# Side-chain swaps in a minibinder against a bacterial solute-binding protein

The starting minibinder covered a largely hydrophobic helical face, edged with charged residues, near the C-terminus of its target, a solute-binding protein family 3/N-terminal domain-containing protein from Gammaproteobacteria. All structures and binding effects were computed, and none was tested experimentally.

Target: MFRTLILSLLLGVPLSAAHAEEHLTLCHEDRDSYPWVLRDGGGLNVELLAQVAEALQLRLQFVAVPWKRCLAGLEDGHYDGAFAASFKTERLAMGRYPTTAEGDLDVSKRLHLSLYALYRRRGDQLGWDGQRLLGLQGRIGSLSGFSIVDFLRQHGAEVDETSRDPLELLHMLRMGRVQGVALQAPRADQLLSQHADLAAGVEKIALPLEQKPYFLMLSHALVAERPALAAALWSEIERQRDSTKYQLREMEFFRQR

Starting binder: FKYPDPMVRLVDLLNPAGRTNEDLDLVLDFVTEVLAEAPRTPENRRLRRILRRQIRRAERLRR

Modelled complex:
């Protein structure tokens, strides 16, 4: 029973839209990106966005779908947002990232930073010195549609992006089908800890390839129709991400590894 | 720890700037638990010394 609706009837007072909670649907990749987004509905990004929703009195529905479908649904307005998205210029056609007043990407509104690392078979000559790929003799595997592909190609690698499964990529590496694999380090390190056969034959190159910010993208329709809500979502992400409560939660995933 | 730069994150948590005393107490409890659970390796002994110095600094600054 909505008491507020009943109380407004007799005096001709219009009911304010402020009494209704807003509902937003946010899509994300249907594969684990530990610790940020987990296919079982958990992860630090989900926890952060739940805190944002509480602070803004929103209801958020999370939908796990293949990443390209998430982006296509964002573009056509089927989803209000897509999260755990790195920046790519072509994605500007599909939705909006947070921007500064000058129109530049606002990294301060990121959900998280993700670290990309290069993995090799133990004893292989593949290396990375921070600027150059060393001992490169074969292809580097990467997840289909991920932004690290451009980075690898700019540094002279042929990239195999036929898989969207990081475990499959690590097996391809162990079996010799690729010379290296570029993956988000928390994602790959967790898989190695869970699969002793891979850990015995595969190692991380110590120096990381790249550190990239990841964002909540919002649909163009949402930003156009509700610009104050869009700005509030991005600002509250920054505030909640930087809170002591969330920082401790993030560190707890480190401890559990 | 296998997650990149765990030492930097723990030191950042111990920075009292922008934290209430209640929040700082939560941080101190967390870092103390991490130190108690960490395996005794030469690297972890060095990290313990650094973190204990930062804990003492944080406790002084919350007065």
């Amino acid at each position: 029973m909505f008491r507020t609706l009943i109380l407004s009837l007799l005096l001709g007072v219009p009911l304010s839209a402020a009494h209704a909670e807003e509902h937003l649907t946010l899509c994300h990749e249907d594969r684990d990106s530990y610790p940020w987004v987990l296919r079982d509905g958990g992860g630090l990004n989900v926890e952060l966005l739940a805190q944002v929703a509480e602070a803004l009195q929103l209801r958020l529905q999370f939908v796990a779908v293949p990443w390209k479908r998430c982006l296509a649904g964002l573009e056509d307005g089927h989803y209000d947002g897509a999260f755990a998205a790195s920046f790519k210029t072509e994605r500007l056609a599909m939705g909006r990232y947070p921007t500064t007043a000058e129109g530049d990407l606002d990294v301060s509104k990121r959900l998280h930073l993700s670290l990309y690392a290069l993995y090799r078979r133990r004893g292989d000559q593949l290396g990375w010195d921070g600027q150059r790929l060393l001992g490169l003799q074969g292809r580097i595997g990467s997840l289909s549609g991920f932004s690290i592909v451009d980075f690898l190609r700019q540094h002279g690698a042929e990239v195999d992006e036929t898989s969207r499964d990081p475990l499959e990529l690590l097996h391809m590496l162990r079996m010799g089908r690729v010379q290296g694999v570029a993956l988000q380090a928390p994602r790959a390190d967790q898989l190695l800890s869970q699969h002793a056969d891979l850990a015995a034959g595969v190692e991380k190159i110590a120096l990381p390839l790249e550190q990239k910010p990841y964002f909540l993208m919002l649909s163009h329709a949402l930003v156009a129709e509700r610009p104050a809500l869009a700005a509030a979502l991005w600002s509250e992400i920054e505030r909640q991400r930087d809170s002591t409560k969330y920082q401790l939660r993030e560190m707890e995933f480190f401890r559990q590894r | 720890f296998k997650y990149p730069d765990p030492m930097v994150r723990l030191v950042d948590l111990l920075n009292p700037a922008g934290r209430t005393n209640e929040d700082l107490d939560l941080v101190l409890d967390f870092v103390t638990e991490v130190l108690a659970e960490a395996p005794r390796t030469p690297e972890n002994r060095r990290l313990r010394r650094i973190l204990r110095r930062q804990i003492r600094r944080a406790e002084r600054l919350r007065r």

The binder's Leu10, Leu13, Val27 and Phe30 covered the patch around target Leu248 and Met251. At its edges, binder Arg19 hydrogen-bonded to target Thr244 and Gln247, while binder Glu33 and Glu37 paired with target Arg255.

Each step modified the working design, the best so far. Below, residues numbered above 63 belong to the target, and the rest to the binder unless marked otherwise.

## Step 1: glycine in place of Leu13, leucine in place of Val31

When Gly13 and Leu31 were introduced, predicted binding improved greatly. Leu13, in the first helix, had rested against Gln247, Leu248 and Met251, whereas neither new residue made steady target contact. The binder shifted, bringing Pro6 onto Phe254 and Met7 onto Arg255 while breaking the Arg9–Glu250 salt bridge. Removing bulk may have allowed a better fit, though neither swap was isolated. Both were carried forward.

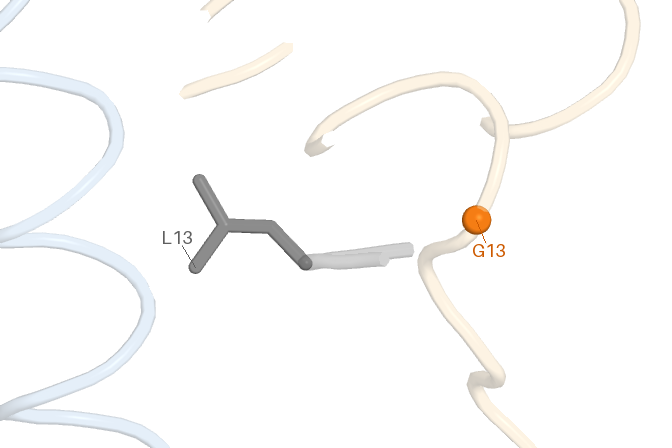
Glycine in place of Leu13, with the old binder overlaid on the new pose; close-ups show old side chains in gray, new ones in orange and any nearby target residues in blue. These views use one predicted model apiece and draw its polar contacts as dashes; the discussion ignores those that don't recur across predictions.

## Step 2: asparagine in place of Val11

As long as Asn11 was included, the binder was predicted to fall far short of the working design. Val11 had only grazed Met251, and the variant could not be placed reliably. Asparagine may have weakened the first helix or its hydrophobic packing. Valine stayed.

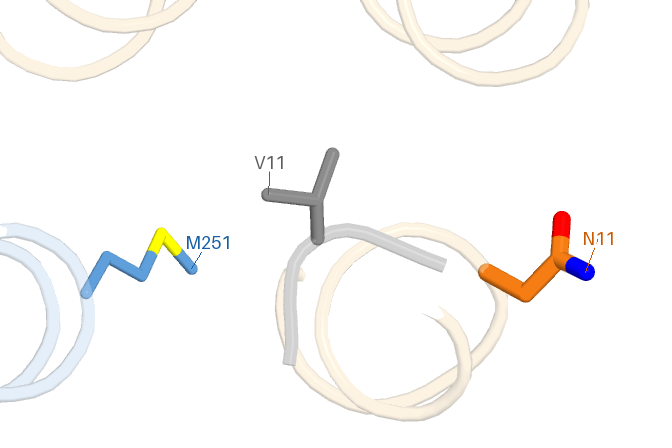
Asparagine in place of Val11, overlaid on the earlier pose near target Met251.

## Step 3: phenylalanine in place of Pro6, valine in place of Leu10

In the presence of Phe6 and Val10, modeled binding appeared greatly diminished. Val10 kept leucine's partners, Glu250, Met251 and Phe254. Phe6 reached beyond Phe254 to target Pro35 and Trp36, and the pose moved. The bulky ring or the shorter, branched valine may have spoiled the fit despite the added contacts. Both were dropped.

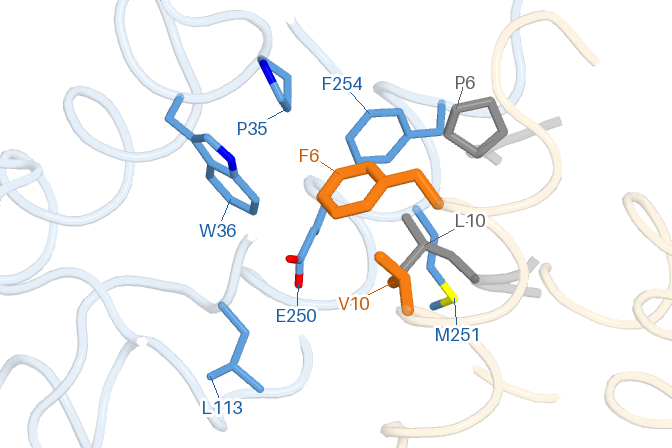
Phenylalanine in place of Pro6 and valine in place of Leu10, with target Pro35, Trp36, Glu250, Met251 and Phe254.

## Step 4: glutamate in place of both Phe1 and Leu10

When Glu1 and Glu10 entered the working design, predicted binding declined. Position 1 lacked steady target contact before and after. Glu10 still touched Met251 but lost Phe254 and brought a negative charge close to Glu250, making repulsion a plausible cause. Neither was kept.

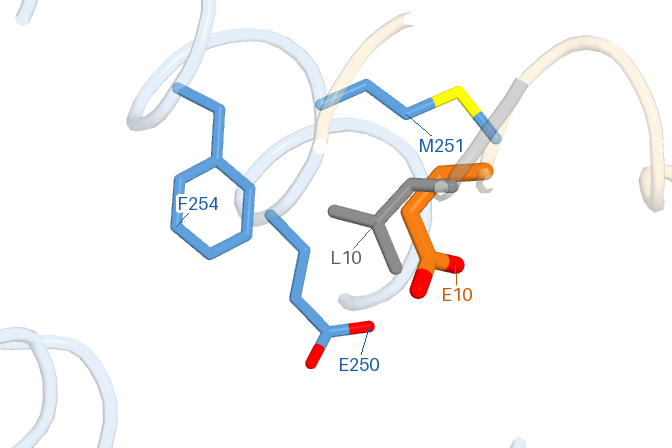
Glutamate in place of Leu10, with target Glu250, Met251 and Phe254.

## Step 5: valine in place of Phe30, leucine in place of Glu37

With Val30 and Leu37 included, the binder was expected to underperform the working design. Both lay in the second helix. Val30 retained Leu248 and Met251 but no longer reached Glu252, while Leu37 traded the Arg255 salt bridge for simple packing. Either loss could have mattered, and the pair was discarded.

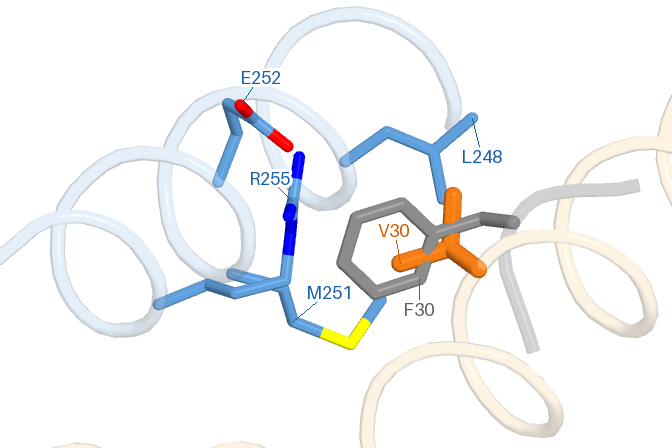
Valine in place of Phe30, with target Leu248, Met251, Glu252 and Arg255.

## Step 6: alanine in place of Gly13, serine in place of Ala58

In the presence of Ala13 and Ser58, predicted binding appeared essentially unaffected. Neither position, in the first and third helices respectively, engaged the target steadily before or after. Position 13 apparently had room for a methyl group. The working design was unchanged.

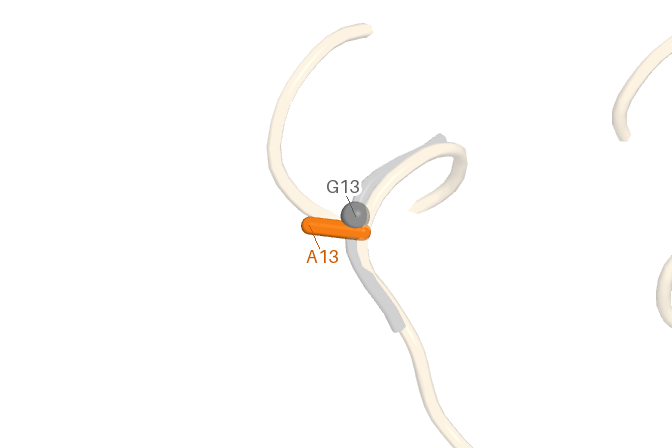
Alanine in place of Gly13, with no target residue close enough to draw.

## Step 7: serine in place of Pro6

When Ser6 was introduced near the start of the first helix, predicted binding improved. Like proline, it lay against Phe254, but it also hydrogen-bonded to Asp189 through its side chain and backbone. Proline has neither a hydroxyl nor a backbone NH to offer a carboxylate, which probably explained the gain. Nearby, Asp5 formed a salt bridge with Lys204, although it also approached the like-charged Asp189. Ser6 was adopted.

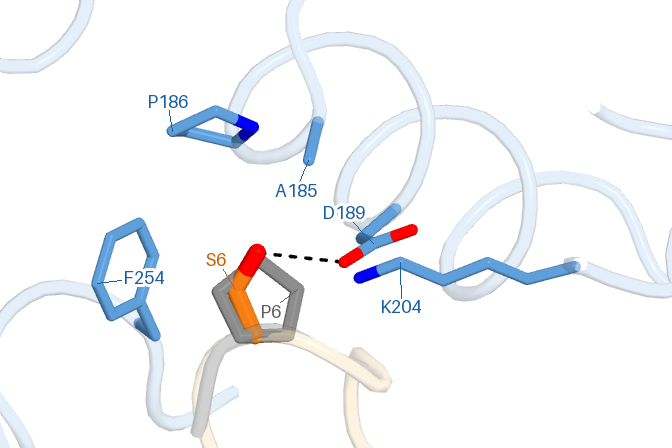
Serine in place of Pro6, with the old binder overlaid on the new pose near target Asp189, Lys204 and Phe254.

## Step 8: methionine in place of Leu10

As long as Met10 was included, the binder was predicted to track the working design closely. Methionine covered Glu250, Met251 and Phe254 just as leucine had, suggesting that another hydrophobic side chain of similar size could serve here. Leucine remained.

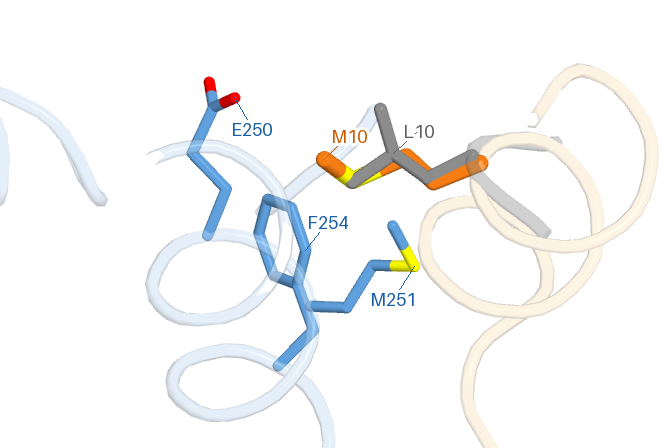
Methionine in place of Leu10, with target Glu250, Met251 and Phe254.

## Step 9: glutamate in place of Val11, aspartate in place of Glu33

In the presence of Glu11 and Asp33, computed binding appeared sharply diminished. Glu11 lost valine's light contact with Met251, and Asp33 only brushed Arg255, without the former salt bridge. The binder shifted, and the hydrogen bonds from Ser6 to Asp189 disappeared. A charge beside the hydrophobic patch may have unseated the first helix. Both swaps were dropped.

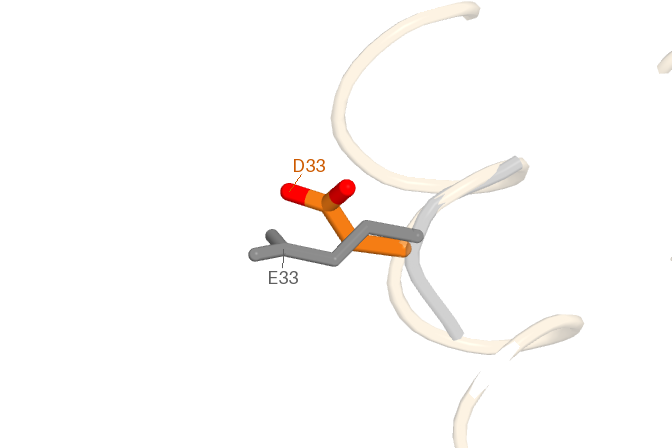
Aspartate in place of Glu33, with the old binder overlaid on the new pose and no target residue close enough to draw.

## Step 10: tyrosine in place of Phe1, phenylalanine in place of Leu14

When Tyr1 and Phe14 were introduced, both in loops, predicted binding improved. Tyr1 kept phenylalanine's contact with Arg257 and added a hydrogen bond to Ser193, as did the backbone of Lys2. Phe14 extended leucine's coverage of Met251 to Gln247. The polar anchoring, the broader ring or both may have helped. Both joined the working design.

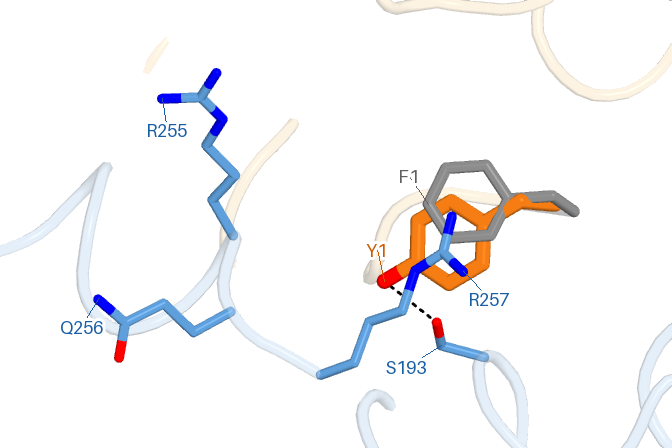
Tyrosine in place of Phe1, with target Ser193, Arg255, Gln256 and Arg257.

## Step 11: arginine in place of Asp5

With Arg5 included, the binder was expected to underperform the working design by a wide margin. Asp5 had paired with Lys204, but arginine found no steady partner, not even the acidic Asp189. Tyr1 and Lys2 also let go of Ser193. Reversing the charge near Lys204 probably loosened the whole N-terminal segment. Aspartate stayed.

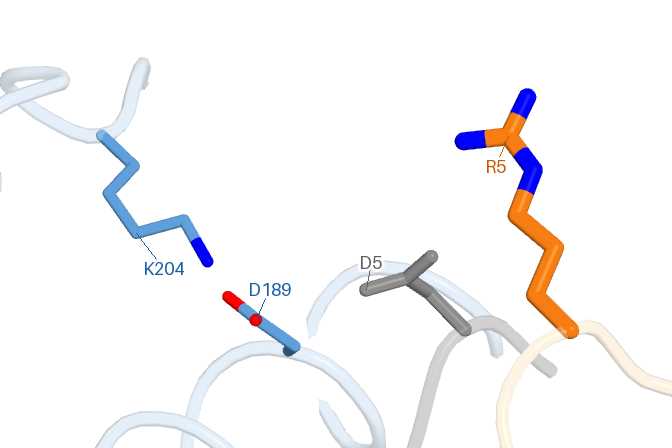
Arginine in place of Asp5, with target Asp189 and Lys204.

## Step 12: methionine in place of Phe30

In the presence of Met30, predicted binding appeared diminished. It retained Leu248, Met251 and Glu252 but lost Arg255, and the distant hydrogen bonds to Ser193 vanished. A flexible chain may have seated the second helix less firmly than a flat ring. Phenylalanine was retained.

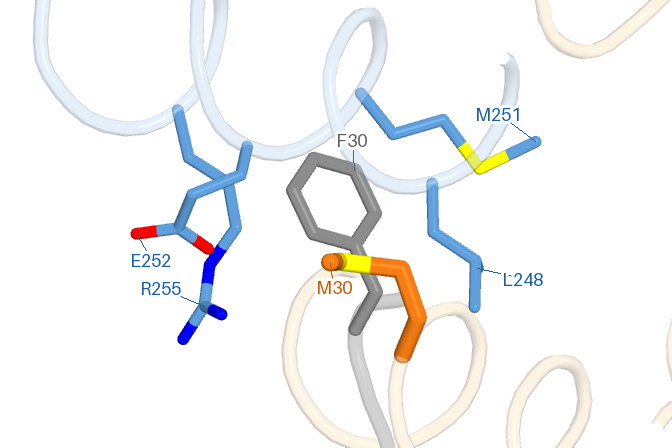
Methionine in place of Phe30, with target Leu248, Met251, Glu252 and Arg255.

## Step 13: aspartate in place of Glu33

When Asp33 was introduced alone, predicted binding held steady. The shorter acid kept the Arg255 salt bridge, although positions 30 and 33 no longer packed against that residue. This pointed to Glu11 as the likelier cause of the decline in step 9, though the working design had since changed. Glutamate remained.

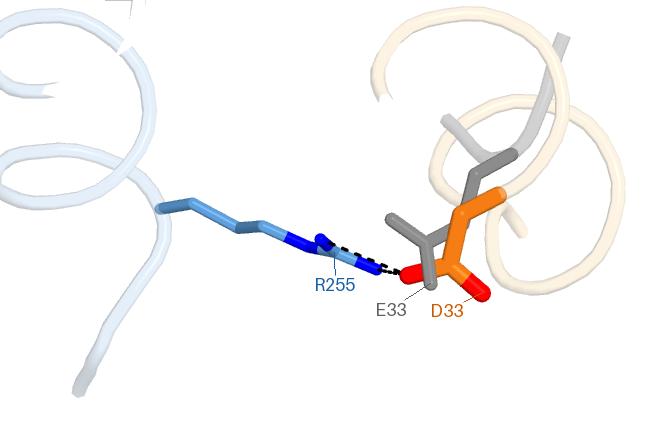
Aspartate in place of Glu33, with target Arg255.

## Step 14: glutamate in place of Tyr3, alanine in place of Val27

As long as Glu3 and Ala27 were included, the binder was predicted to trail the working design badly. Tyr3 had lain against Arg255, whereas Glu3 only skimmed Pro186, Asp189, Gln190 and Phe254. Ala27 hardly reached Leu248, which valine had covered, and the Ser193 hydrogen bonds were lost. Reduced packing at either site could have been responsible. Neither swap was kept.

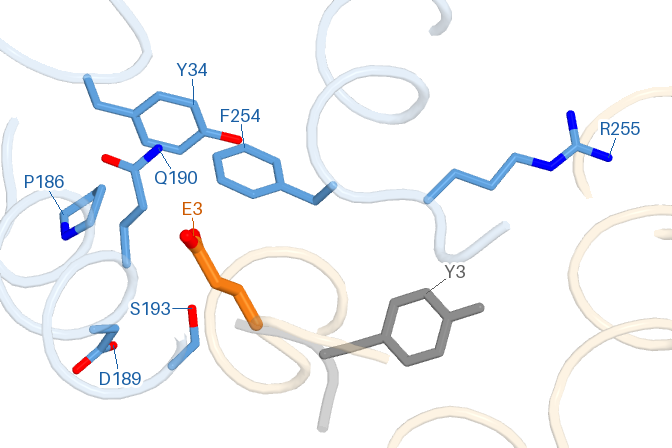
Glutamate in place of Tyr3, with target Pro186, Asp189, Gln190, Phe254 and Arg255.

## Step 15: asparagine in place of Leu26, valine in place of Phe30

In the presence of Asn26 and Val30, modeled binding appeared greatly diminished. Val30 gave up Glu252 and Arg255, and the Ser193 hydrogen bonds again disappeared. Position 26 grazed Leu248 before and after, so contacts did not reveal asparagine's share of the effect. Both were discarded.

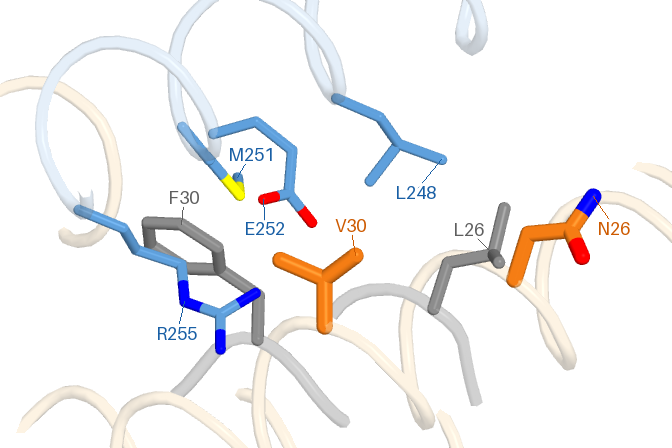
Asparagine in place of Leu26 and valine in place of Phe30, with target Leu248, Met251, Glu252 and Arg255.

## Step 16: tryptophan in place of Phe30

When Trp30 was introduced, predicted binding held steady. It preserved phenylalanine's contacts with Leu248, Met251, Glu252 and Arg255, and an added hydrogen bond to Glu252 brought no clear benefit. Set against the valine and methionine variants, this suggested a preference for a broad aromatic surface. Phenylalanine stayed.

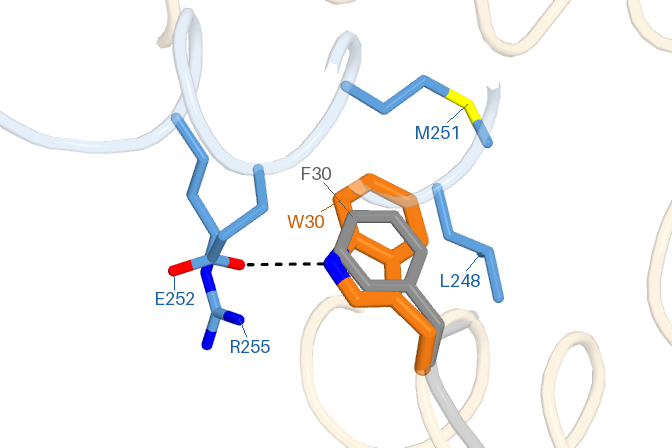
Tryptophan in place of Phe30, with target Leu248, Met251, Glu252 and Arg255.

## The resulting design and the target's preferences

The best design came from step 10 and carried Tyr1, Ser6, Gly13, Phe14 and Leu31. It was predicted to bind far better than the starting binder, with a confidently modeled interface.

Final binder: YKYPDSMVRLVDGFNPAGRTNEDLDLVLDFLTEVLAEAPRTPENRRLRRILRRQIRRAERLRR

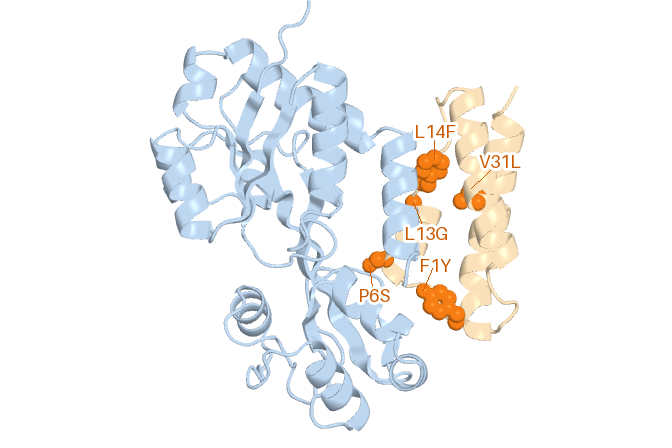
The final complex, with the target in pale blue, the binder in pale orange and side chains that differ from the start as orange spheres.

The predictions favored hydrophobic cover over Leu248, Met251 and Phe254: leucine or methionine at binder position 10, an aromatic ring at 30, and valine at 11 and probably 27. Around this core, they favored serine at 6 facing Asp189, aspartate at 5 facing Lys204, and either acid at 33 facing Arg255. Tyr1 and Phe14 were supported only as a pair, as were Gly13 and Leu31, with alanine also tolerated at 13.

The predictions argued against a polar residue at 11, a positive charge at 5 and a smaller, nonaromatic side chain at 30. Less certainly, because other swaps accompanied them, they disfavored bulk at 6, an acid at 3 or 10, and loss of the acid at 37.